# Side-chain substitutions in a minibinder against a HypC-family chaperone

A protein surface that mixes exposed hydrocarbon with charged groups and open backbone poses a chemical problem: a binder must displace water without stranding polar atoms or crowding its partner. Here that surface spanned helices, strands and loops of a HypC/HybG/HupF family hydrogenase formation chaperone from Pseudomonadota, and the binder was an 86-residue, three-helix miniprotein. All structures and binding effects below were computed, so they are plausible estimates and not measurements.

Target sequence: MCIGIPMQLVEPRGEMAVCQGMGRTALVDLMLVGEQPVGSWLLVFLDTAREVLTAEHARQINDALLAVNLAMQGETQLDDLFADLVNREPQLPAFLR

Starting binder sequence: MSEEKKEFYELMNRGEELLERLIHAIFILLEEKGLSEEEVVDKLEKFFENFLLKTKKYKSEKVKELAKKIFREAVREEIEEYKKAR

The two are predicted to dock like this:
């Protein structure tokens, strides 16, 4: 699994792009993922886009990061941030399917 | 497959999905919040308890304890992988 922060591409800058996410703006290297349209979600680590995320995957990661931040502030009712995981029907592990 | 075995595999699958989302917080907890590795393990295991163990009524206490232990070890493995990658 690749660690990173979801950031959304705002403005292309050649082989780089201006991206925003988690209250930050950064110039992100696109070498590993190639050119992406404005609005693309990218998993960013060390100012490098490691993979392209679907909007849903970006939302899941952003919600997990928010939940951790709120938990550090003492919040205990965070169910909405994982509602899809909690409410989804049980699945067998992939190796049993 | 026994009911106990079904509970175990469900917890493993859901725990893996939860951890996949939470691994992105490891950097923040270690570097920005200054937590120790064990504090990170404790914090992320709390999410496992709150979102999986408390929200679904699993019957087997043995399975729940085993799943928590395995989840904690998985978190430790992810911390080690993060440290190797930085």
């Amino acid at each position: 699994m690749c660690i990173g922060i979801p950031m959304q591409l705002v403005e292309p800058r050649g082989e780089m792009a201006v991206c925003q996410g988690m209250g930050r703006t950064a110039l992100v290297d696109l070498m590993l993922v190639g050119e992406q349209p404005v609005g693309s979600w990218l998993l960013v680590f060390l100012d490098t886009a490691r993979e392209v995320l679907t909007a849903e995957h970006a939302r899941q990661i952003n919600d997990a990061l928010l939940a951790v931040n709120l938990a550090m502030q003492g919040e205990t009712q965070l169910d909405d941030l994982f509602a899809d995981l909690v409410n989804r029907e049980p699945q067998l592990p992939a190796f049993l399917r | 497959m026994s009911e106990e075995k079904k509970e175990f595999y469900e917890l493993m699958n859901r725990g893996e999905e939860l951890l996949e989302r939470l691994i992105h917080a490891i950097f923040i907890l270690l570097e920005e919040k200054g937590l120790s590795e064990e504090e990170v393990v404790d914090k992320l295991e709390k999410f496992f308890e709150n979102f999986l163990l408390k929200t679904k009524k699993y019957k087997s206490e043995k399975v729940k304890e085993l799943a928590k232990k395995i989840f904690r070890e998985a978190v430790r493995e992810e911390i080690e992988e993060y440290k190797k990658a930085r």

Each design was made from, and compared with, the best so far, called the working design. All substitutions were in the binder.

## The middle of the binder's first helix

The first design changed arginine 21 to glutamine, and the predicted effect was negative. A long cation became a shorter neutral amide. Neither this design nor the starting one could be placed reliably on the target, so contacts offered no explanation.

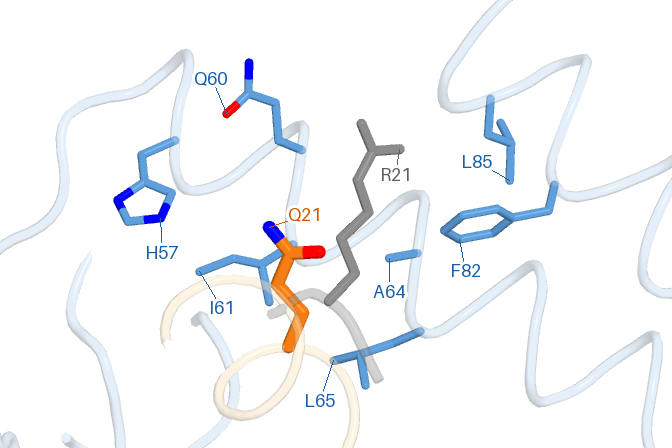
Arginine 21 to glutamine near target Gln60, Phe82 and Leu85, with the old side chain gray, the new one orange and target residues blue. These views use one predicted model apiece and draw its polar contacts as dashes; the discussion ignores those that don't recur across predictions.

Histidine 24 to methionine was disfavored by the calculation. It exchanged a hydrogen-bonding ring for a flexible nonpolar chain, and the binding mode remained uncertain.

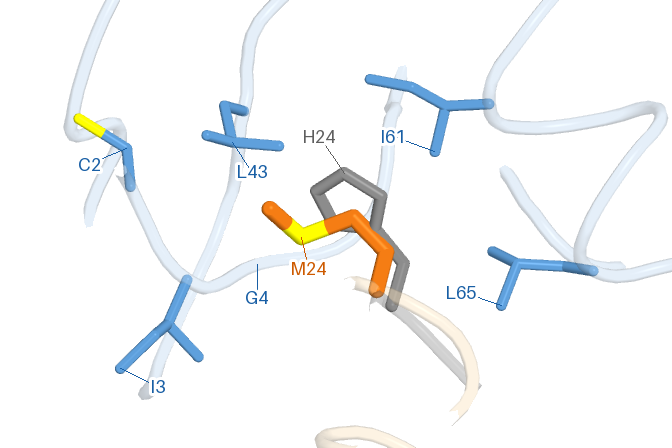
Histidine 24 to methionine, with target Ile3, Gly4, Leu43 and Ile61.

With glutamate 17 changed to tyrosine, the design was expected to be a weaker binder. An aromatic ring replaced a negative charge, again without a dependable complex to interpret.

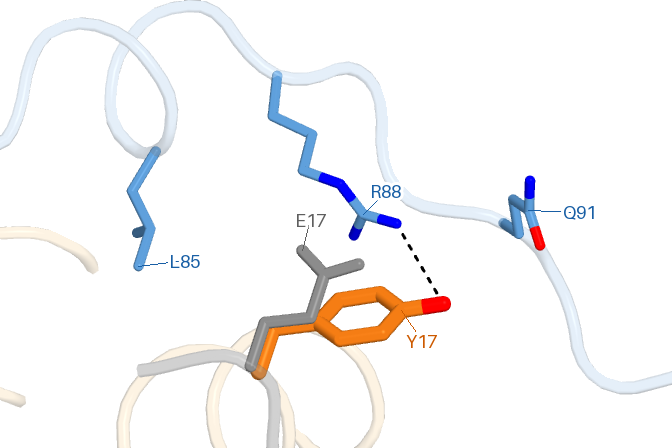
Glutamate 17 to tyrosine, with target Leu85, Arg88 and Gln91.

Histidine 24 to aspartate, leucine 35 to glutamate in a loop and tyrosine 82 to alanine in the third helix were together predicted to be damaging. The set added two acids and removed nonpolar bulk, but no single cause could be identified.

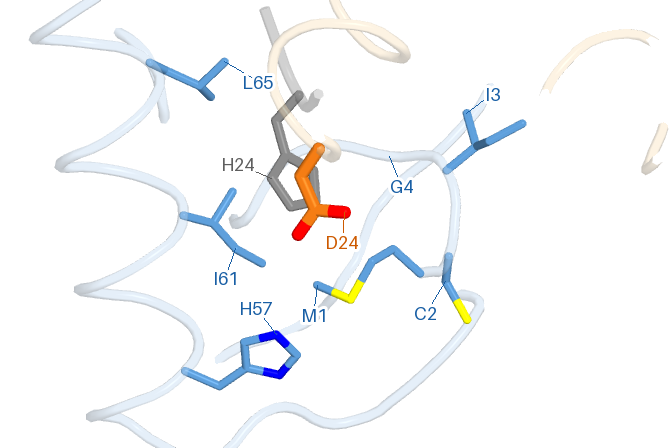
Histidine 24 to aspartate, with target Cys2, Ile3, Gly4 and Ile61.

Changing leucine 22 to tyrosine had a negative predicted effect. The larger ring may have been hard to accommodate, although the binder's placement was still unresolved. The starting sequence remained the working design.

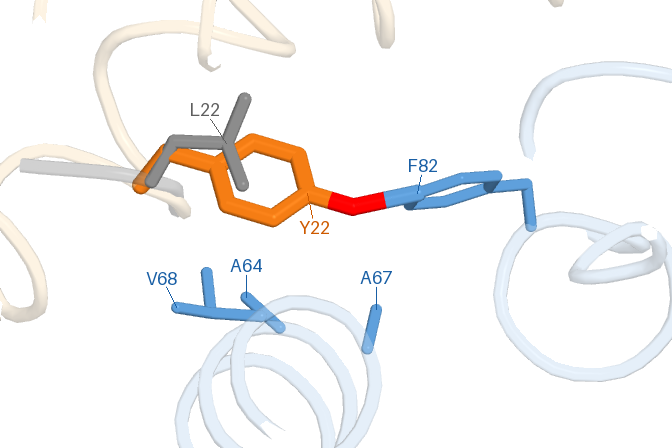
Leucine 22 to tyrosine, with target Ala64, Ala67, Val68 and Phe82.

## The binder's second helix and adjoining loop

Phenylalanine 51 to valine and lysine 56 to aspartate, made together, were favored by the calculation. The binder now took up a well-defined position, with Val51 of the second helix against target Phe82, while Asp56 in the loop made no lasting target contact. The smaller valine may have let the surfaces meet, but its effect was not isolated. Both substitutions were carried forward.

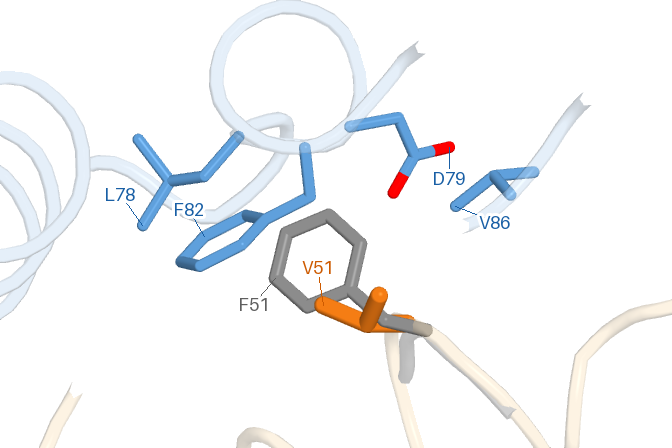
Phenylalanine 51 to valine, with target Leu78, Asp79, Phe82 and Val86.

The next design combined glutamate 10 to isoleucine, leucine 22 to arginine and lysine 57 to arginine, and was expected to be a much weaker binder. Previously, Glu10 had rested on target Pro90, Leu22 had grazed target Ala64, Val68 and Phe82, and Lys57 had hydrogen-bonded to the backbone of target Val86. Afterwards no reliable arrangement remained. A charge in the nonpolar surroundings of position 22 was one plausible cause.

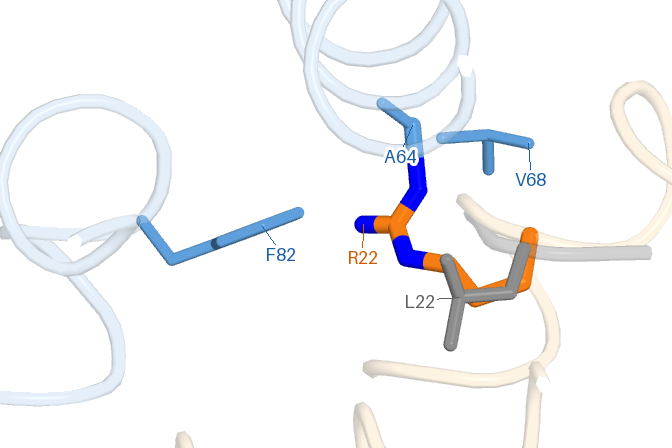
Leucine 22 to arginine, with target Ala64, Val68 and Phe82.

Lysine 54 to arginine was predicted to be tolerated, with essentially no change. The lysine had lacked a consistent target partner, whereas the arginine formed a salt bridge with target Asp79. Exposed ion pairs compete with water, which may explain the lack of benefit. Lys54 stayed.

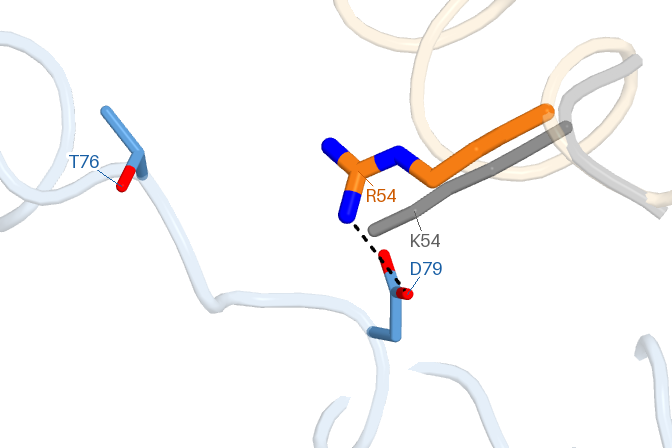
Lysine 54 to arginine, with target Thr76 and Asp79.

For lysine 57 to tyrosine, the predicted effect was strongly negative. The lysine's hydrogen bond to the backbone of target Val86 was given up, and the complex was no longer well defined. This working design may have depended on that anchor, and it remained unchanged.

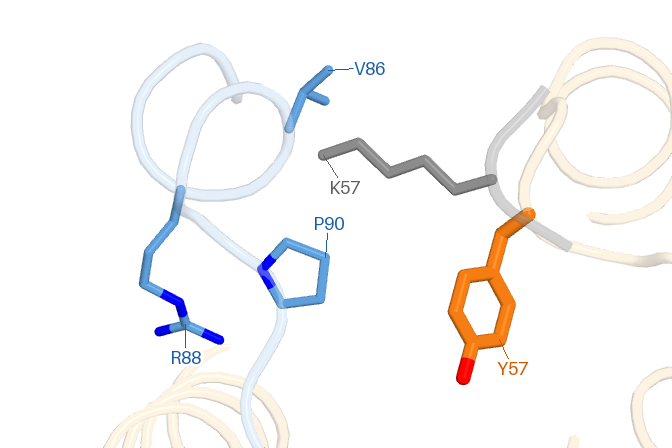
Lysine 57 to tyrosine, overlaid on the working design's pose, with target Val86, Arg88 and Pro90.

## The target's helical face and its borders

Phenylalanine 47 to valine was predicted to be advantageous and was kept. From the second helix, the ring had touched target Ala67, Val68, Ala71, Leu78 and Phe82, while valine reached only Leu78. Elsewhere, binder Arg21 shifted from target Leu85 to Phe82, Leu22 settled on target Ala64, and Asn50 met target Thr76. Despite its broad contacts, the ring may have propped the surfaces apart.

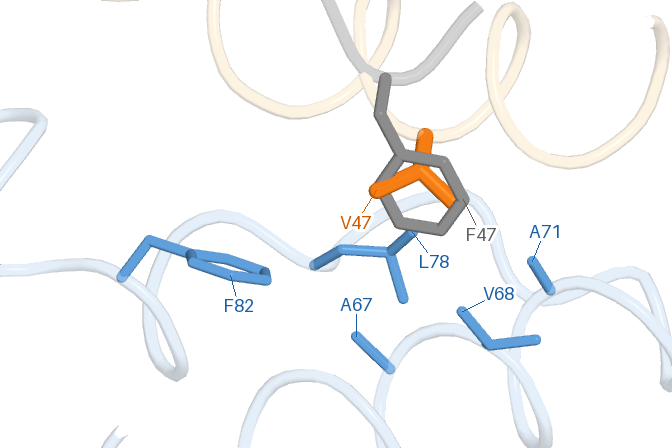
Phenylalanine 47 to valine, with target Ala67, Val68, Ala71, Leu78 and Phe82.

Leucine 22 to isoleucine was disfavored by the calculation. Leucine had lain against target Ala64, and isoleucine added Val68 and Phe82. Binder Asn13 and Leu44 also gained contacts with target Gln91 and Val68, respectively. These gains did not explain the outcome, though branching next to the backbone may have suited the helix less well.

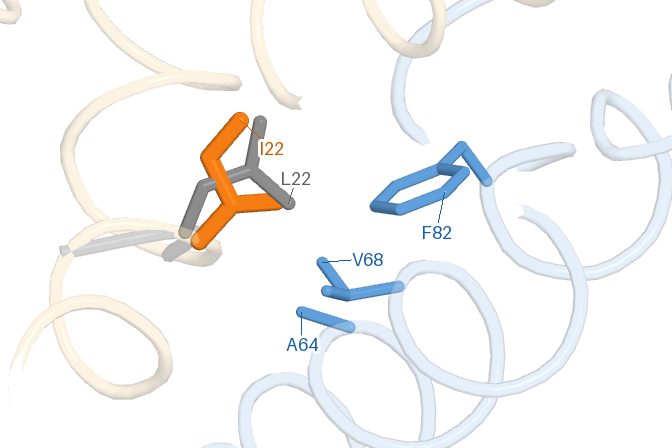
Leucine 22 to isoleucine, with target Ala64, Val68 and Phe82.

Leucine 18 to methionine, phenylalanine 27 to histidine and valine 51 to arginine were jointly predicted to be very damaging. Leu18 had covered target Phe82 and Leu85, Phe27 had met target Phe45, and Val51 had sat against target Leu78 and Phe82. The new design could not be positioned with confidence. Arginine probably suited that oily patch poorly, but the other substitutions may have contributed.

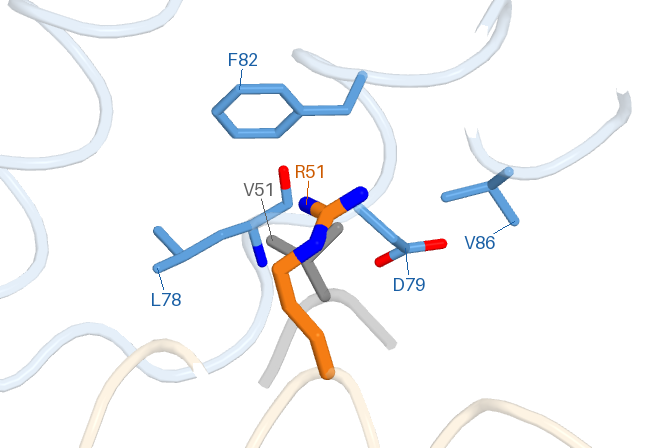
Valine 51 to arginine, overlaid on the working design's pose, with target Leu78, Asp79 and Phe82.

Changing lysine 43 to isoleucine gave what was expected to be a stronger binder, which became the working design. Both side chains reached target Met72 from the second helix, but isoleucine presumably covered it without the cost of a nearby charge. Binder His24, Phe27 and Val47 gained contacts with target Met1, Ile3 and Ala67, respectively, while binder Leu35 left Met72.

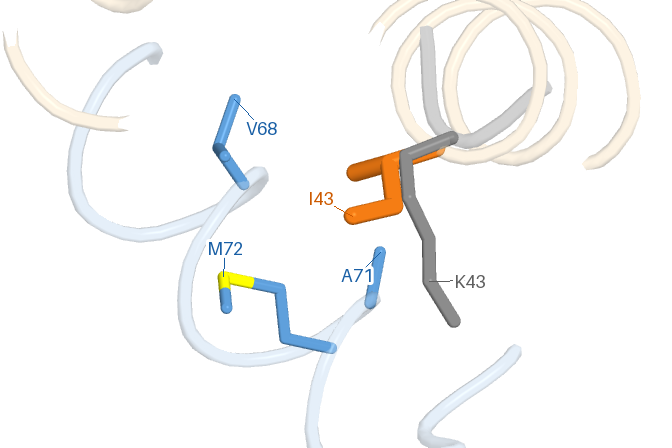
Lysine 43 to isoleucine, with target Val68, Ala71 and Met72.

Tyrosine 82 to arginine had a large negative predicted effect. Either side chain touched target Ile3, but with arginine, binder Phe27 lost its hold on target Gly4 and Ile5. The tyrosine ring may therefore have supported the packing around the target's N-terminus.

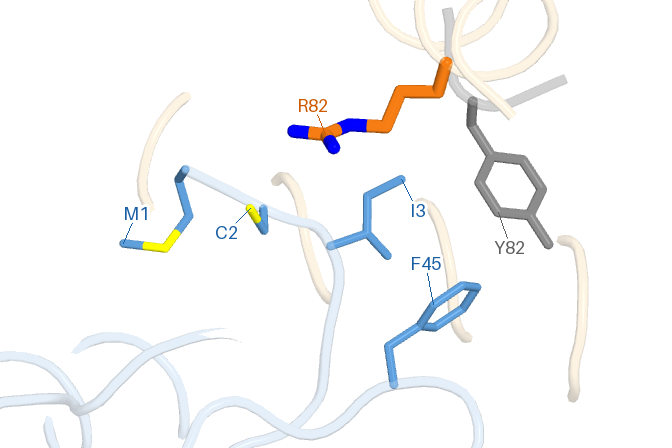
Tyrosine 82 to arginine, with target Met1, Cys2, Ile3 and Phe45.

Alanine 25 to valine was strongly disfavored by the calculation. Alanine had touched only target Val68, whereas valine also reached Ala64 and Leu65, and binder His24 gained a hydrogen bond to the backbone of target Cys2. Along the same helix, however, Arg14 and Leu18 lost target Leu85, and Arg14 lost its bond to the backbone of target Val86. The added bulk probably acted as a wedge.

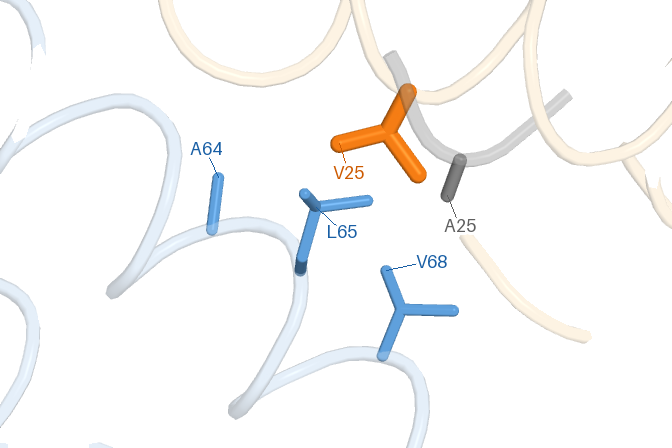
Alanine 25 to valine, with target Ala64, Leu65 and Val68.

## From the target's C-terminal loop to its central helix

For glutamate 10 to lysine, the predicted effect was positive, and the substitution was retained. Glutamate had contacted target Pro90, while lysine lay along Pro90, Gln91 and Leu92. Binder Asn13 also reached target Pro93, and Arg14 reached Pro90. No new salt bridge appeared, so the benefit may have come from lysine's longer hydrocarbon stem.

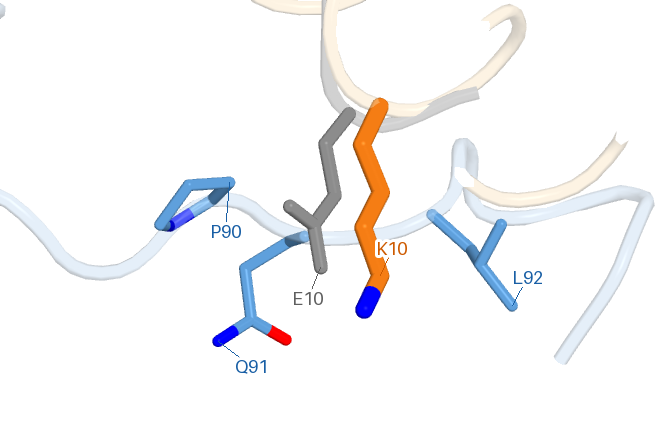
Glutamate 10 to lysine, with target Pro90, Gln91 and Leu92.

Arginine 14 to valine, phenylalanine 27 to proline and lysine 57 to tyrosine were together predicted to be advantageous, and all were carried forward. Arg14 had hydrogen-bonded to the backbone of target Leu85 and Val86 and touched both residues and Pro90, whereas Val14 only rested on Leu85. Phe27 had spanned target Ile3, Gly4, Ile5 and Phe45, of which Pro27 kept Ile3. Lys57 had by then merely brushed target Pro90, while Tyr57 lay against Glu89 and Pro90.

Binder Arg21, Leu44 and Tyr82 gained target Leu85, Val68 and Phe45, respectively, although Val47 lost target Ala67. Two like-charge pairs also separated: binder Glu17 from target Asp84, and binder Arg21 from target Arg88. Reduced repulsion may have helped, but no single substitution could be credited. Tyr57 had been strongly disfavored alone, when it displaced a hydrogen bond, so its effect apparently depended on context.

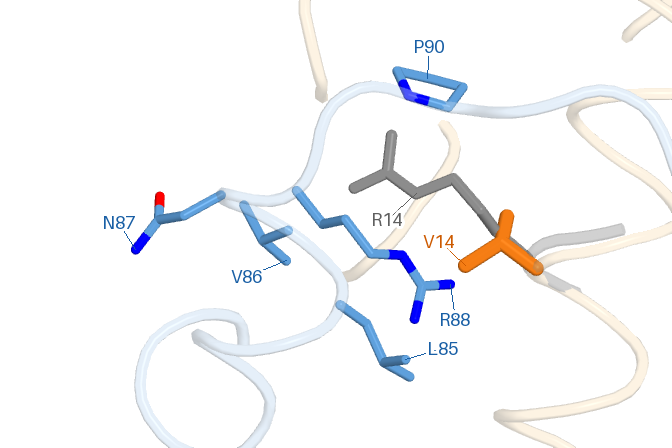
Arginine 14 to valine, with target Leu85, Val86, Arg88 and Pro90.

Glutamate 32 to aspartate with leucine 44 to alanine had a neutral predicted effect and was not adopted. The shorter side chains gave up, respectively, a salt bridge with target Arg24 and contact with target Val68. Binder Ile43 now reached Val68, perhaps compensating.

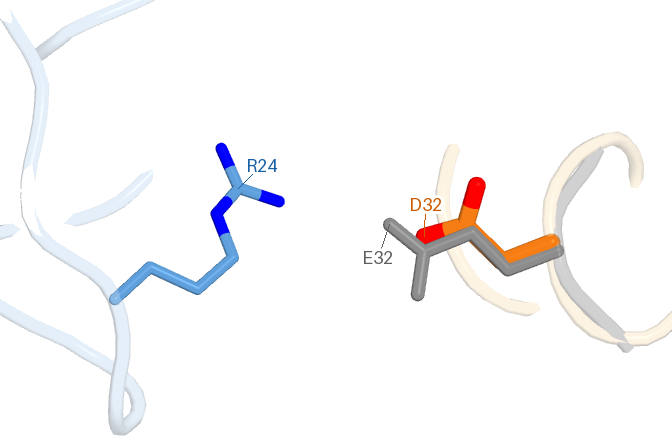
Glutamate 32 to aspartate, with target Arg24.

A design combining leucine 22 to tyrosine, alanine 25 to valine and valine 47 to lysine was expected to be a far weaker binder. Leu22 had contacted target Ala64, Ala25 target Val68, and Val47 target Val68, Leu78 and Phe82. No dependable binding mode survived. The first two substitutions had each been disfavored alone, and the third probably brought charge into a nonpolar patch.

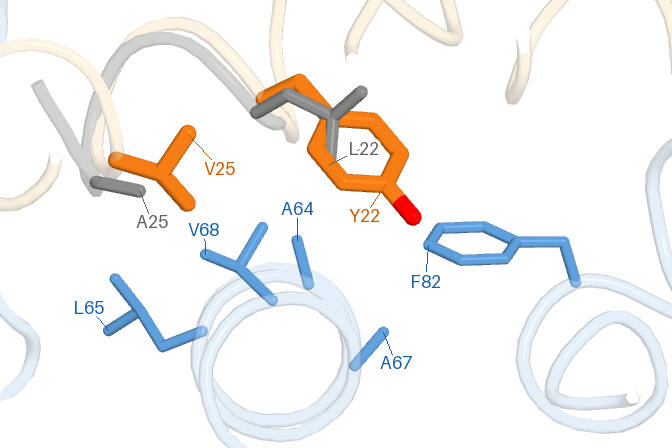
Leucine 22 to tyrosine and alanine 25 to valine, with target Ala64, Leu65, Val68 and Phe82.

## The interface as a whole

The best design carried Lys10, Val14, Pro27, Ile43, Val47, Val51, Asp56 and Tyr57. It was predicted to be a far stronger binder than the start, with a confidently modelled interface.

Best binder sequence: MSEEKKEFYKLMNVGEELLERLIHAIPILLEEKGLSEEEVVDILEKVFENVLLKTDYYKSEKVKELAKKIFREAVREEIEEYKKAR

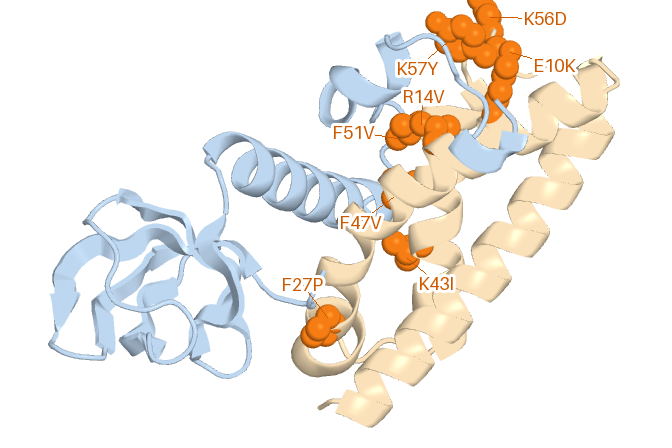
The whole complex, with the target pale blue, the binder pale orange and side chains that differ from the start as orange spheres.

The predictions favored a core of modest aliphatic side chains over target Ala64, Val68, Met72, Leu78, Phe82 and Leu85. The binder supplied leucine at 18, 22 and 29, alanine at 25, isoleucine at 43, and valine at 14, 47 and 51. At one end, binder His24 hydrogen-bonded to the backbone of target Gly4, and the aromatic Tyr82 covered target Ile3 and Phe45. At the other, binder Tyr9, Lys10, Asn13 and Tyr57 lined the target's proline-containing loop. Binder Glu17 and Arg21 formed salt bridges with target Arg88 and Asp84, respectively, and were each preferred over the neutral replacement tried.

The calculations disfavored extra bulk at binder positions 25 and 47, the tested replacements for Leu22, His24 and Tyr82, and every combination that put a charge at 22, 47 or 51. Additional contacts alone did not signal improvement: the predictions favored side chains that let both contacting helices settle against the target's nonpolar face.